# Side-chain replacements in a nanobody modelled against an SsgA family regulator

Target, an SsgA family sporulation/cell division regulator from Streptacidiphilus neutrinimicus: MVLEDRVTVTVHSETSGRFSLLCTLRYSPADPYAVQLLFPRLVAHTKPNAWSFSRELLTAGLEGPAGLGDVRVRPAADDQVAMTLYGKNGTATLTVNADRLRSFLLLTQGAVPPGTESRLIDWDLLSEQLSSHTS

Starting binder, a nanobody (VHH) of 120 residues: QVQLQESGGGLVQAGGSLRLSCAASGSIFKIYYMGWYRQAPGKQRELVAAIADTGATAYANSVKGRFTISRDNAANTVYLQMNSLKPEDTAVYYCNVKSLTRNRKYGDYWGQGTQVTVSS

Folding the sequences together gives this model.
Amino acid sequence: MVLEDRVTVTVHSETSGRFSLLCTLRYSPADPYAVQLLFPRLVAHTKPNAWSFSRELLTAGLEGPAGLGDVRVRPAADDQVAMTLYGKNGTATLTVNADRLRSFLLLTQGAVPPGTESRLIDWDLLSEQLSSHTS
Amino acid sequence: QVQLQESGGGLVQAGGSLRLSCAASGSIFKIYYMGWYRQAPGKQRELVAAIADTGATAYANSVKGRFTISRDNAANTVYLQMNSLKPEDTAVYYCNVKSLTRNRKYGDYWGQGTQVTVSS
């Protein structure tokens, strides 16, 4: 079952300033470790942008600063959660309402309990793919 | 510090309907999640349906189109309308509530379970 919810996301950009968009949180059992944040498509230029976050990272980030690499999640002022992506060409920070993110994460955990995600991975197919790529 | 009162189970013929209710009371600041799970003899407990405080829902594939979850936020009550019941729906149904208390502590609460039996 694919789960979705609408959420207002505020983008904090060094070059474009602060603006808000209505985005979609998405969770699919086909990628059970991750939650996607889908941005509205710009008709003239691109496919919809999607940002993918570890479900575990988002859960930890609701309670305190989490992440050590290119993605960091932390509580923020005004009942928000901040998600920062560090890339080659700069940094982007998003904020979303903490309660809305928590409610969505809990819905995904009801559908696919933490610690059971590996049951959704086709280990035989993965093993076959790894063997076919070795000499 | 949250109490759950389940009701609405029972015996019904195949093709029939039942409506389960679960009312949460006690020290409640916010309920993020209300859901129904079921466990048949010899099987693991499984999600049937869940609803977030935002209105977003999840359904097990086996019940989609036949069961409807809803909630009354003013009454802190979740409902499961079960239509077109089949013998394989026979199980103990458990209410689950995930909430914050008035002291802002997270809690995960389970009902005692209610038997649903669908005769062929």

The site centres on a helical stretch of the target from Asp99 to Ala111, which offers charged and polar groups at one end (Asp99, Arg100, Arg102, Ser103) and hydrophobic ones further along (Phe104, Leu106, Leu107). Beside it lie the target's Met1 and the strand from Leu3 to Asp5. Residues are numbered sequentially along each chain, without an antibody numbering scheme.

Nothing here is measured: all structures and outcomes are computed predictions. Each candidate is made from, and compared with, the parent sequence, meaning the best design up to that point.

Candidate 1. Binder alanine 52, in CDR2, is changed to tyrosine. The alanine only grazes the target's Ser103 and Leu107. Carrying this replacement, the nanobody is predicted to be a much weaker binder than the parent sequence, which is retained. No reliable bound arrangement emerges, possibly because a rigid aromatic ring is too large for the space against the helix.

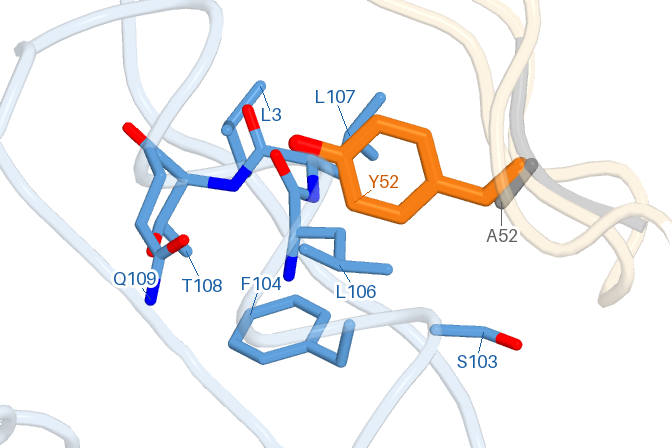
Alanine 52 to tyrosine, overlaid on the parent's pose near target Ser103, Leu106 and Leu107, with the old side chain gray, the new one orange and target residues blue. Only one of the repeated predictions is pictured each time, with dashes for its possible hydrogen bonds; some don't hold up in repeat predictions, and the text doesn't count them.

Candidate 2. Binder threonine 54, in CDR2, is changed to lysine. The threonine hydrogen-bonds to the target's Asp5 and rests against Arg100. The variant is expected to lose much of its affinity and is set aside. Its placement on the target is uncertain. Lysine could in principle pair with Asp5, but it probably gives up a short hydrogen bond while bringing positive charge close to Arg100.

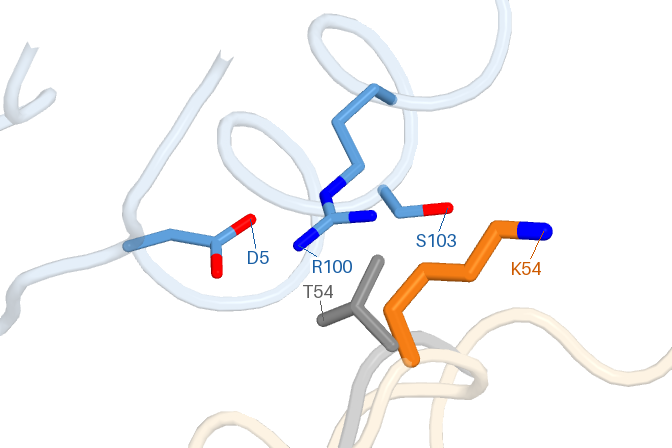
Threonine 54 to lysine, with target Asp5, Arg100 and Ser103.

Candidate 3. Three binder residues change: tyrosine 33 to histidine in CDR1, isoleucine 51 to leucine in CDR2 and tyrosine 106 to lysine in CDR3. Tyr33 lies against the target's Leu106, Leu107 and Gly110, Ile51 brushes Leu107, and Tyr106 contacts Leu106. Incorporating all three is predicted to reduce affinity sharply, so the parent stands. The complex is not modelled with confidence. Removing two tyrosines from the leucine patch is a plausible cause, although the effects cannot be separated.

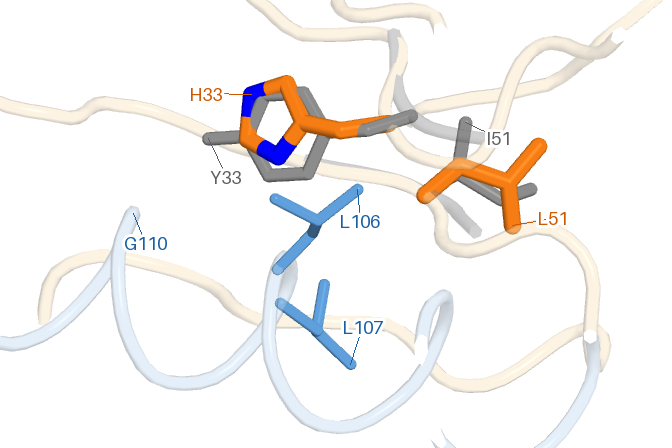
Tyrosine 33 to histidine and isoleucine 51 to leucine, overlaid on the parent's pose with target Leu106, Leu107 and Gly110.

Candidate 4. Binder alanine 56, in CDR2, is changed to lysine, and tyrosine 106 to arginine. The original residues touch the target's Asp5 and Leu106, respectively. If the binder takes on both, its predicted engagement with the target is severely impaired, and neither is kept. No dependable pose results. Arginine may be a poor partner for a leucine, and any attraction between the new lysine and Asp5 appears not to compensate, but either replacement could be responsible.

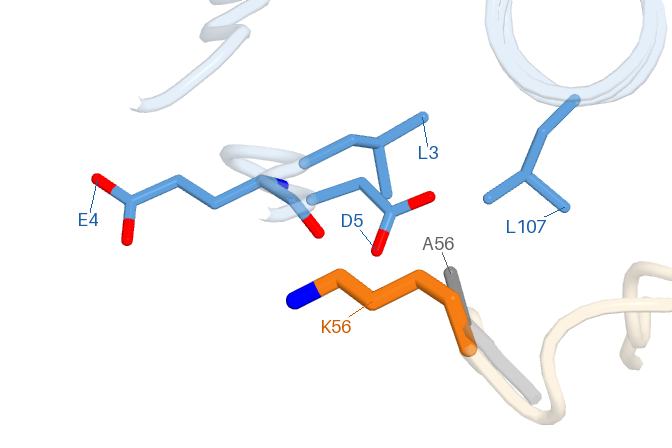
Alanine 56 to lysine, overlaid on the parent's pose with target Leu3, Glu4, Asp5 and Leu107.

Candidate 5. Binder lysine 30, in CDR1, is changed to histidine. The lysine lies against the target's Asp99. After this replacement, the binder is predicted to hold the target far more loosely, and the parent is unchanged. The model finds no convincing binding mode. Histidine is shorter and mostly uncharged at neutral pH, so it presumably complements the aspartate less well.

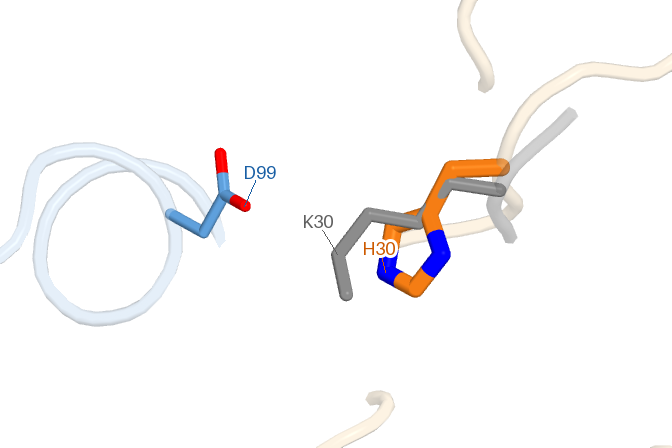
Lysine 30 to histidine, with target Asp99.

Candidate 6. Binder tyrosine 59, at the end of CDR2, is changed to phenylalanine. The tyrosine makes only glancing contact with the target's Met1. Carrying phenylalanine, the nanobody is predicted to be a stronger binder, and this becomes the parent sequence. The ring loses its hydroxyl but remains just as marginal to Met1, so the contacts do not explain the gain.

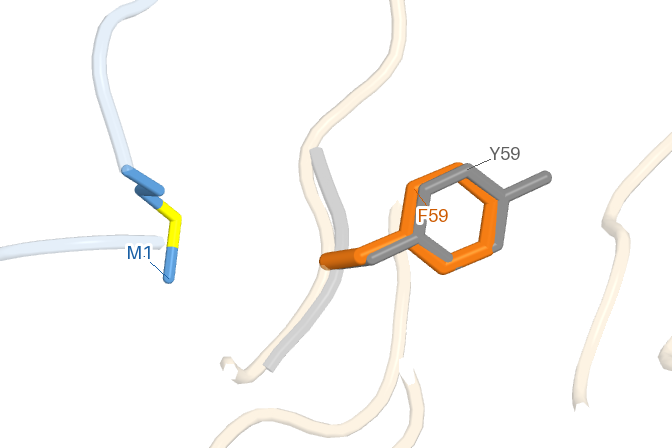
Tyrosine 59 to phenylalanine, with target Met1.

Candidate 7. In the binder's CDR2, aspartate 53 is changed to tyrosine, threonine 54 to arginine and phenylalanine 59 back to tyrosine. Asp53 hydrogen-bonds to the target's Ser103, Thr54 bonds to Asp5 and touches Arg100, and Phe59 grazes Met1. The variant is expected to lose considerable affinity and is discarded. Tyr53 now contacts the target's Asp99, Arg54 sits near the like-charged Arg100, and both original hydrogen bonds are gone. Binder Tyr32 exchanges its bond to target Arg102 for a backbone bond to Ser103, and binder Ala52 settles against the helix. Charge repulsion would fit candidate 2, though all three replacements may contribute.

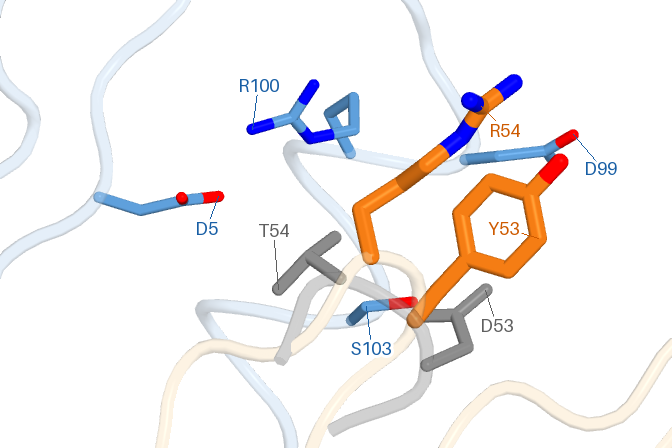
Threonine 54 to arginine and aspartate 53 to tyrosine, with target Asp5, Asp99, Arg100 and Ser103.

Candidate 8. Binder alanine 56, which touches the target's Asp5, is changed to leucine. Incorporating leucine is predicted to leave affinity about the same, and the parent is retained. The larger side chain reaches the target's Glu4, Phe104 and Leu107, and binder Leu47 gains contact with target Gly110. However, binder Thr54 loses its hydrogen bond to Asp5, and binder Ala58 loses contact with Leu3. The gains and losses may roughly cancel.

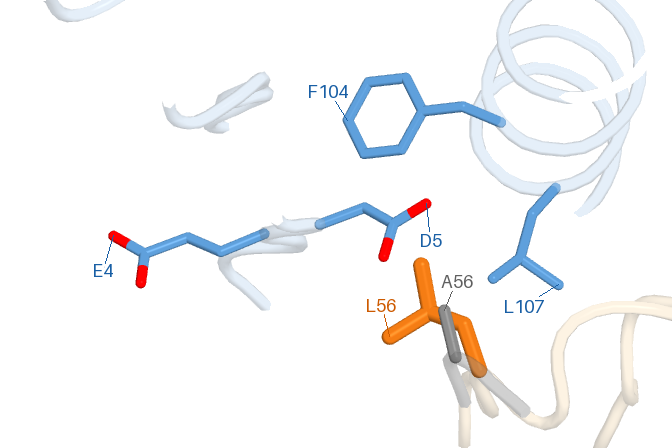
Alanine 56 to leucine, with target Glu4, Asp5, Phe104 and Leu107.

Candidate 9. Binder lysine 98, in CDR3, is changed to tryptophan. The lysine rests on the target's Leu106. If the binder takes on tryptophan, its engagement is expected to be greatly impaired, so lysine stays. No trustworthy pose is obtained. The flexible hydrocarbon stem of lysine may fit beside the leucine where a broad indole ring cannot.

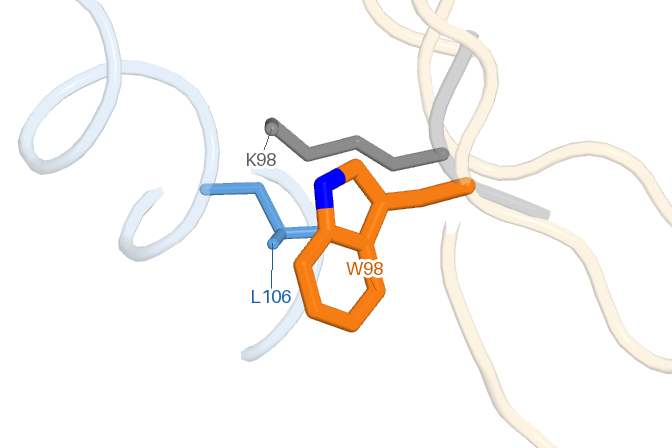
Lysine 98 to tryptophan, with target Leu106.

Candidate 10. Three alanines in the binder's CDR2 change: alanine 52 to isoleucine, alanine 56 to leucine and alanine 58 to asparagine. The first grazes the target's Ser103 and Leu107, the second touches Asp5, and the third contacts Leu3 and Leu107. After these replacements, the binder is predicted to hold the target more tightly, and all three enter the parent sequence. Ile52 sits firmly against Ser103 and Leu107, Leu56 meets Asp5, Phe104 and Leu107, and Asn58 keeps the alanine's partners. Binder Leu47 loses contact with target Ala111. Fuller packing around Leu107 is a likely reason. Since Leu56 alone was neutral, the gain probably needs at least one of the other two.

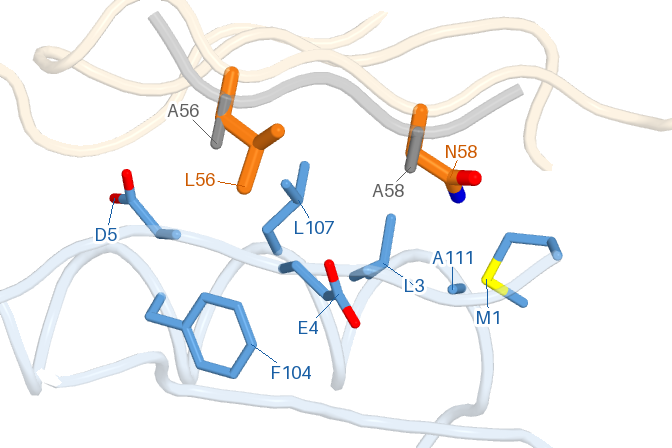
Alanine 58 to asparagine and alanine 56 to leucine, with target Leu3, Asp5, Phe104 and Leu107.

Candidate 11. Binder tyrosine 106, which contacts the target's Leu106, is changed to phenylalanine. Carrying this replacement, the nanobody is predicted to bind much as the parent does, and tyrosine is kept. Phenylalanine maintains the contact, suggesting that the ring supplies the interaction and the hydroxyl is dispensable.

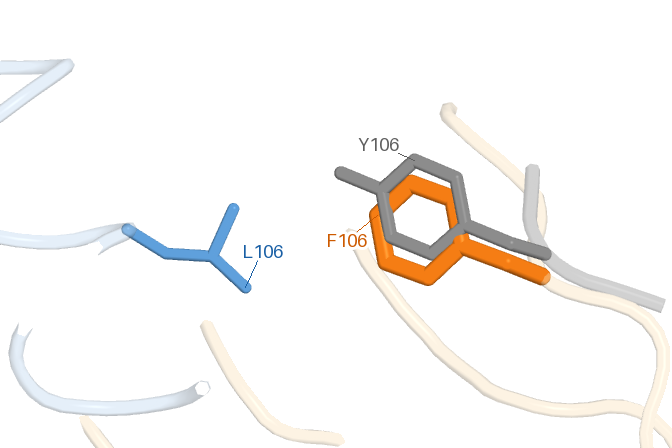
Tyrosine 106 to phenylalanine, with target Leu106.

Candidate 12. Binder tyrosine 32, in CDR1, is changed to phenylalanine, leucine 56 to lysine and asparagine 58 to valine. Tyr32 hydrogen-bonds to the target's Asp99 and lies against Arg102 and Leu106. Leu56 contacts Asp5, Phe104 and Leu107, while Asn58 contacts Leu3 and Leu107. The variant is expected to lose affinity and is not carried forward. Phe32 keeps its packing and adds Ser103 but lacks the hydrogen bond, and Lys56 touches only Asp5. Val58 additionally reaches Met1 and Ala111, and binder Leu47 meets target Gly110. The losses at binder positions 32 and 56 may outweigh these additions, though neither is tested alone.

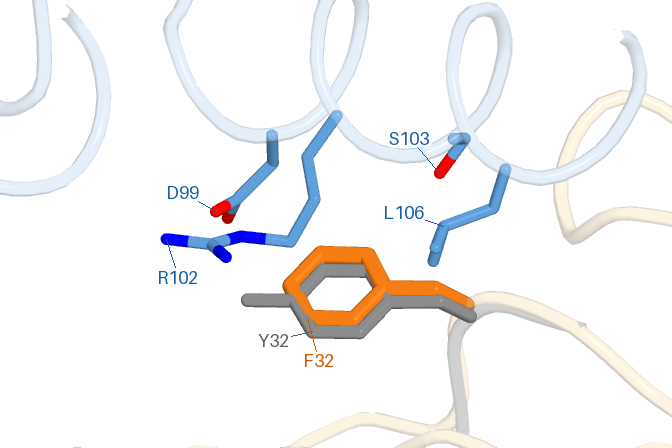
Tyrosine 32 to phenylalanine, with target Asp99, Arg102, Ser103 and Leu106.

Candidate 13. Binder leucine 56 is changed to threonine, and serine 99, in CDR3, to glycine. The leucine contacts the target's Asp5, Phe104 and Leu107, whereas the serine has no persistent partner. Incorporating both is predicted to boost affinity, and the pair joins the parent sequence. Thr56 hydrogen-bonds to Asp5 while still touching Leu107, and binder Asp53 gains a salt bridge to target Arg100. With a hydroxyl and a methyl group, threonine seems suited to this boundary between acidic and hydrophobic surface. Gly99 makes no steady contact, but an effect on loop shape cannot be excluded.

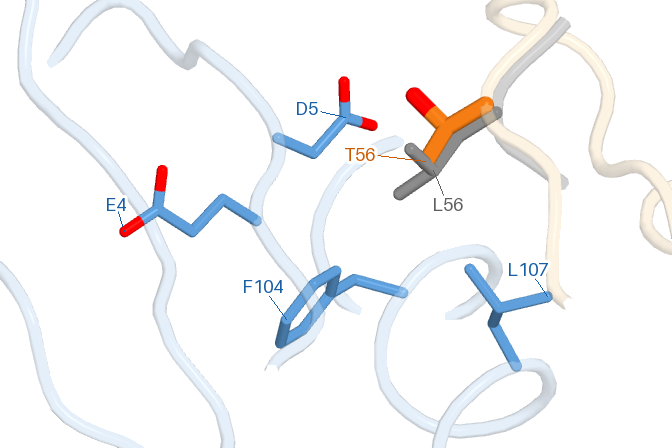
Leucine 56 to threonine, with target Glu4, Asp5, Phe104 and Leu107.

Candidate 14. Binder tyrosine 33 is changed to lysine, and tyrosine 106 to arginine. Both tyrosines contact the target's Leu106, and Tyr33 also covers Leu107. If the binder takes on the two charged residues, its predicted engagement is heavily impaired, and the parent stands. The bound geometry is unresolved. As in candidate 3, the leucine patch probably suffers from losing aromatic partners, with the share of each unknown.

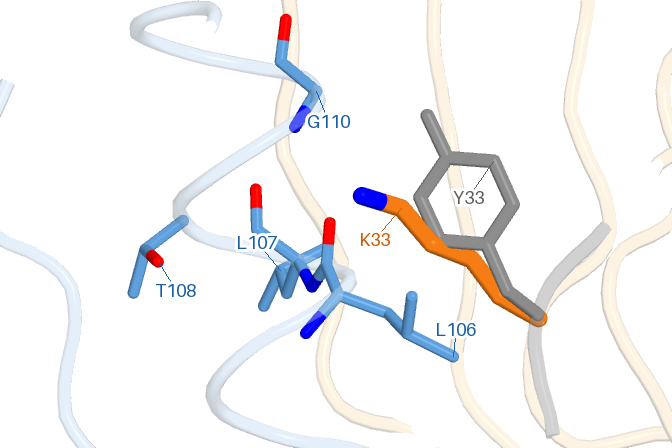
Tyrosine 33 to lysine, overlaid on the parent's pose with target Leu106, Leu107 and Gly110.

Candidate 15. Binder tyrosine 33, which spans the target's Leu106 and Leu107, is changed to valine. After this replacement, the binder is expected to hold the target much more loosely, so tyrosine remains. Valine reaches only Leu106. Binder Asp53 loses its bond to target Ser103, and binder Thr56 its contact with Leu107. A new bond from binder Tyr32 to target Arg102 and a contact from binder Leu47 to target Gly110 apparently do not compensate. This single replacement suggests that hydrophobicity is insufficient here without the reach of the tyrosine ring.

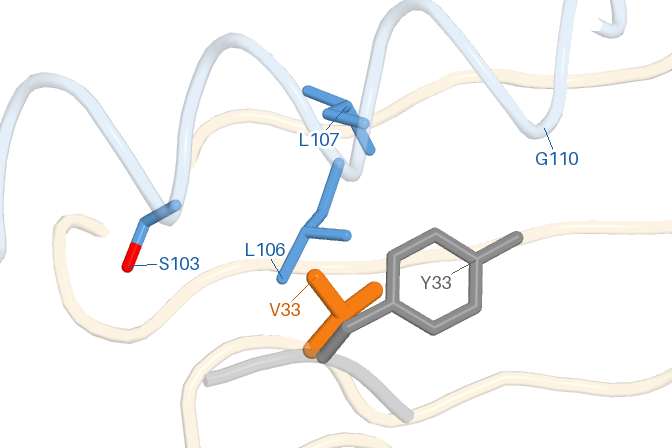
Tyrosine 33 to valine, with target Ser103, Leu106, Leu107 and Gly110.

Candidate 16. Binder tyrosine 33 is changed to histidine, and phenylalanine 59 to tyrosine. Tyr33 contacts the target's Leu106 and Leu107, and Phe59 brushes Met1. Carrying both, the nanobody is predicted to be a far weaker binder, and the parent is retained. His33 touches only Leu106, and Tyr59 has no stable contact. Binder Tyr106 loses target Leu106, while binder Leu47 gains target Gly110. The smaller, more polar ring probably covers the leucines poorly, although undoing the gain of candidate 6 may also contribute.

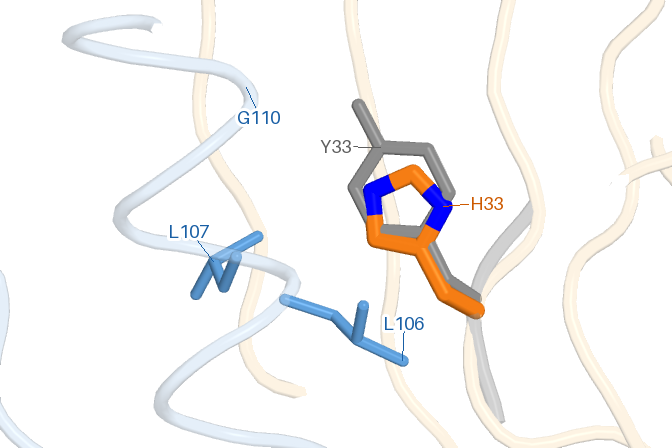
Tyrosine 33 to histidine, with target Leu106, Leu107 and Gly110.

The best design overall is candidate 13: QVQLQESGGGLVQAGGSLRLSCAASGSIFKIYYMGWYRQAPGKQRELVAAIIDTGTTNFANSVKGRFTISRDNAANTVYLQMNSLKPEDTAVYYCNVKGLTRNRKYGDYWGQGTQVTVSS

It differs from the starting binder by Ile52, Thr56, Asn58, Phe59 and Gly99. Its interface is modelled with confidence, and it is predicted to bind far better than the start.

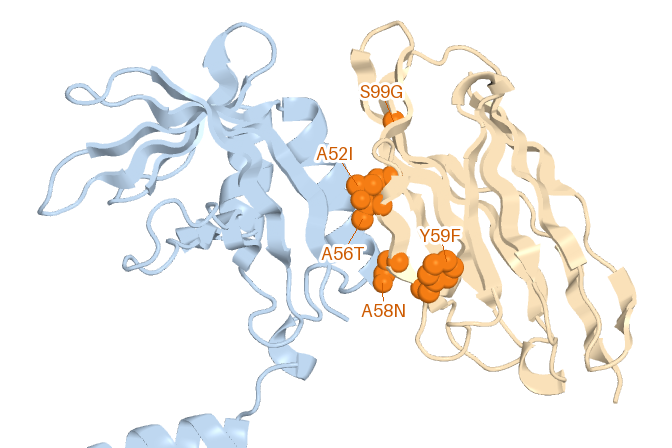
The whole final complex, with the target pale blue, the binder pale orange and the side chains that differ from the start as orange spheres.

The predictions favor a binder that covers the target's Leu106 and Leu107 closely. Binder Tyr33 spans both, and every candidate that replaces it fares much worse. The target's Leu106 is also met by binder Tyr32, the slender Lys98 and an aromatic ring at position 106, either tyrosine or phenylalanine. Around the target's Leu107, medium-sized side chains are favored, namely Ile52, Thr56 and Asn58, although these arrive only in combinations. Phenylalanine is preferred to tyrosine at binder position 59, for reasons the contacts do not reveal.

At the polar edge, the predictions favor matched charges and hydrogen bonds. The target's Asp99 takes a salt bridge from binder Lys30 and a hydrogen bond from Tyr32. Its Arg100 and Ser103 pair with binder Asp53, and its Asp5 accepts hydrogen bonds from binder Thr54 and Thr56. The predictions disfavor tyrosine at binder position 52, tryptophan at 98, histidine at 30, smaller side chains at 33 and positive charge at 54. Basic residues at binder positions 33, 56 and 106 also appear only in poorer candidates, though always alongside other replacements.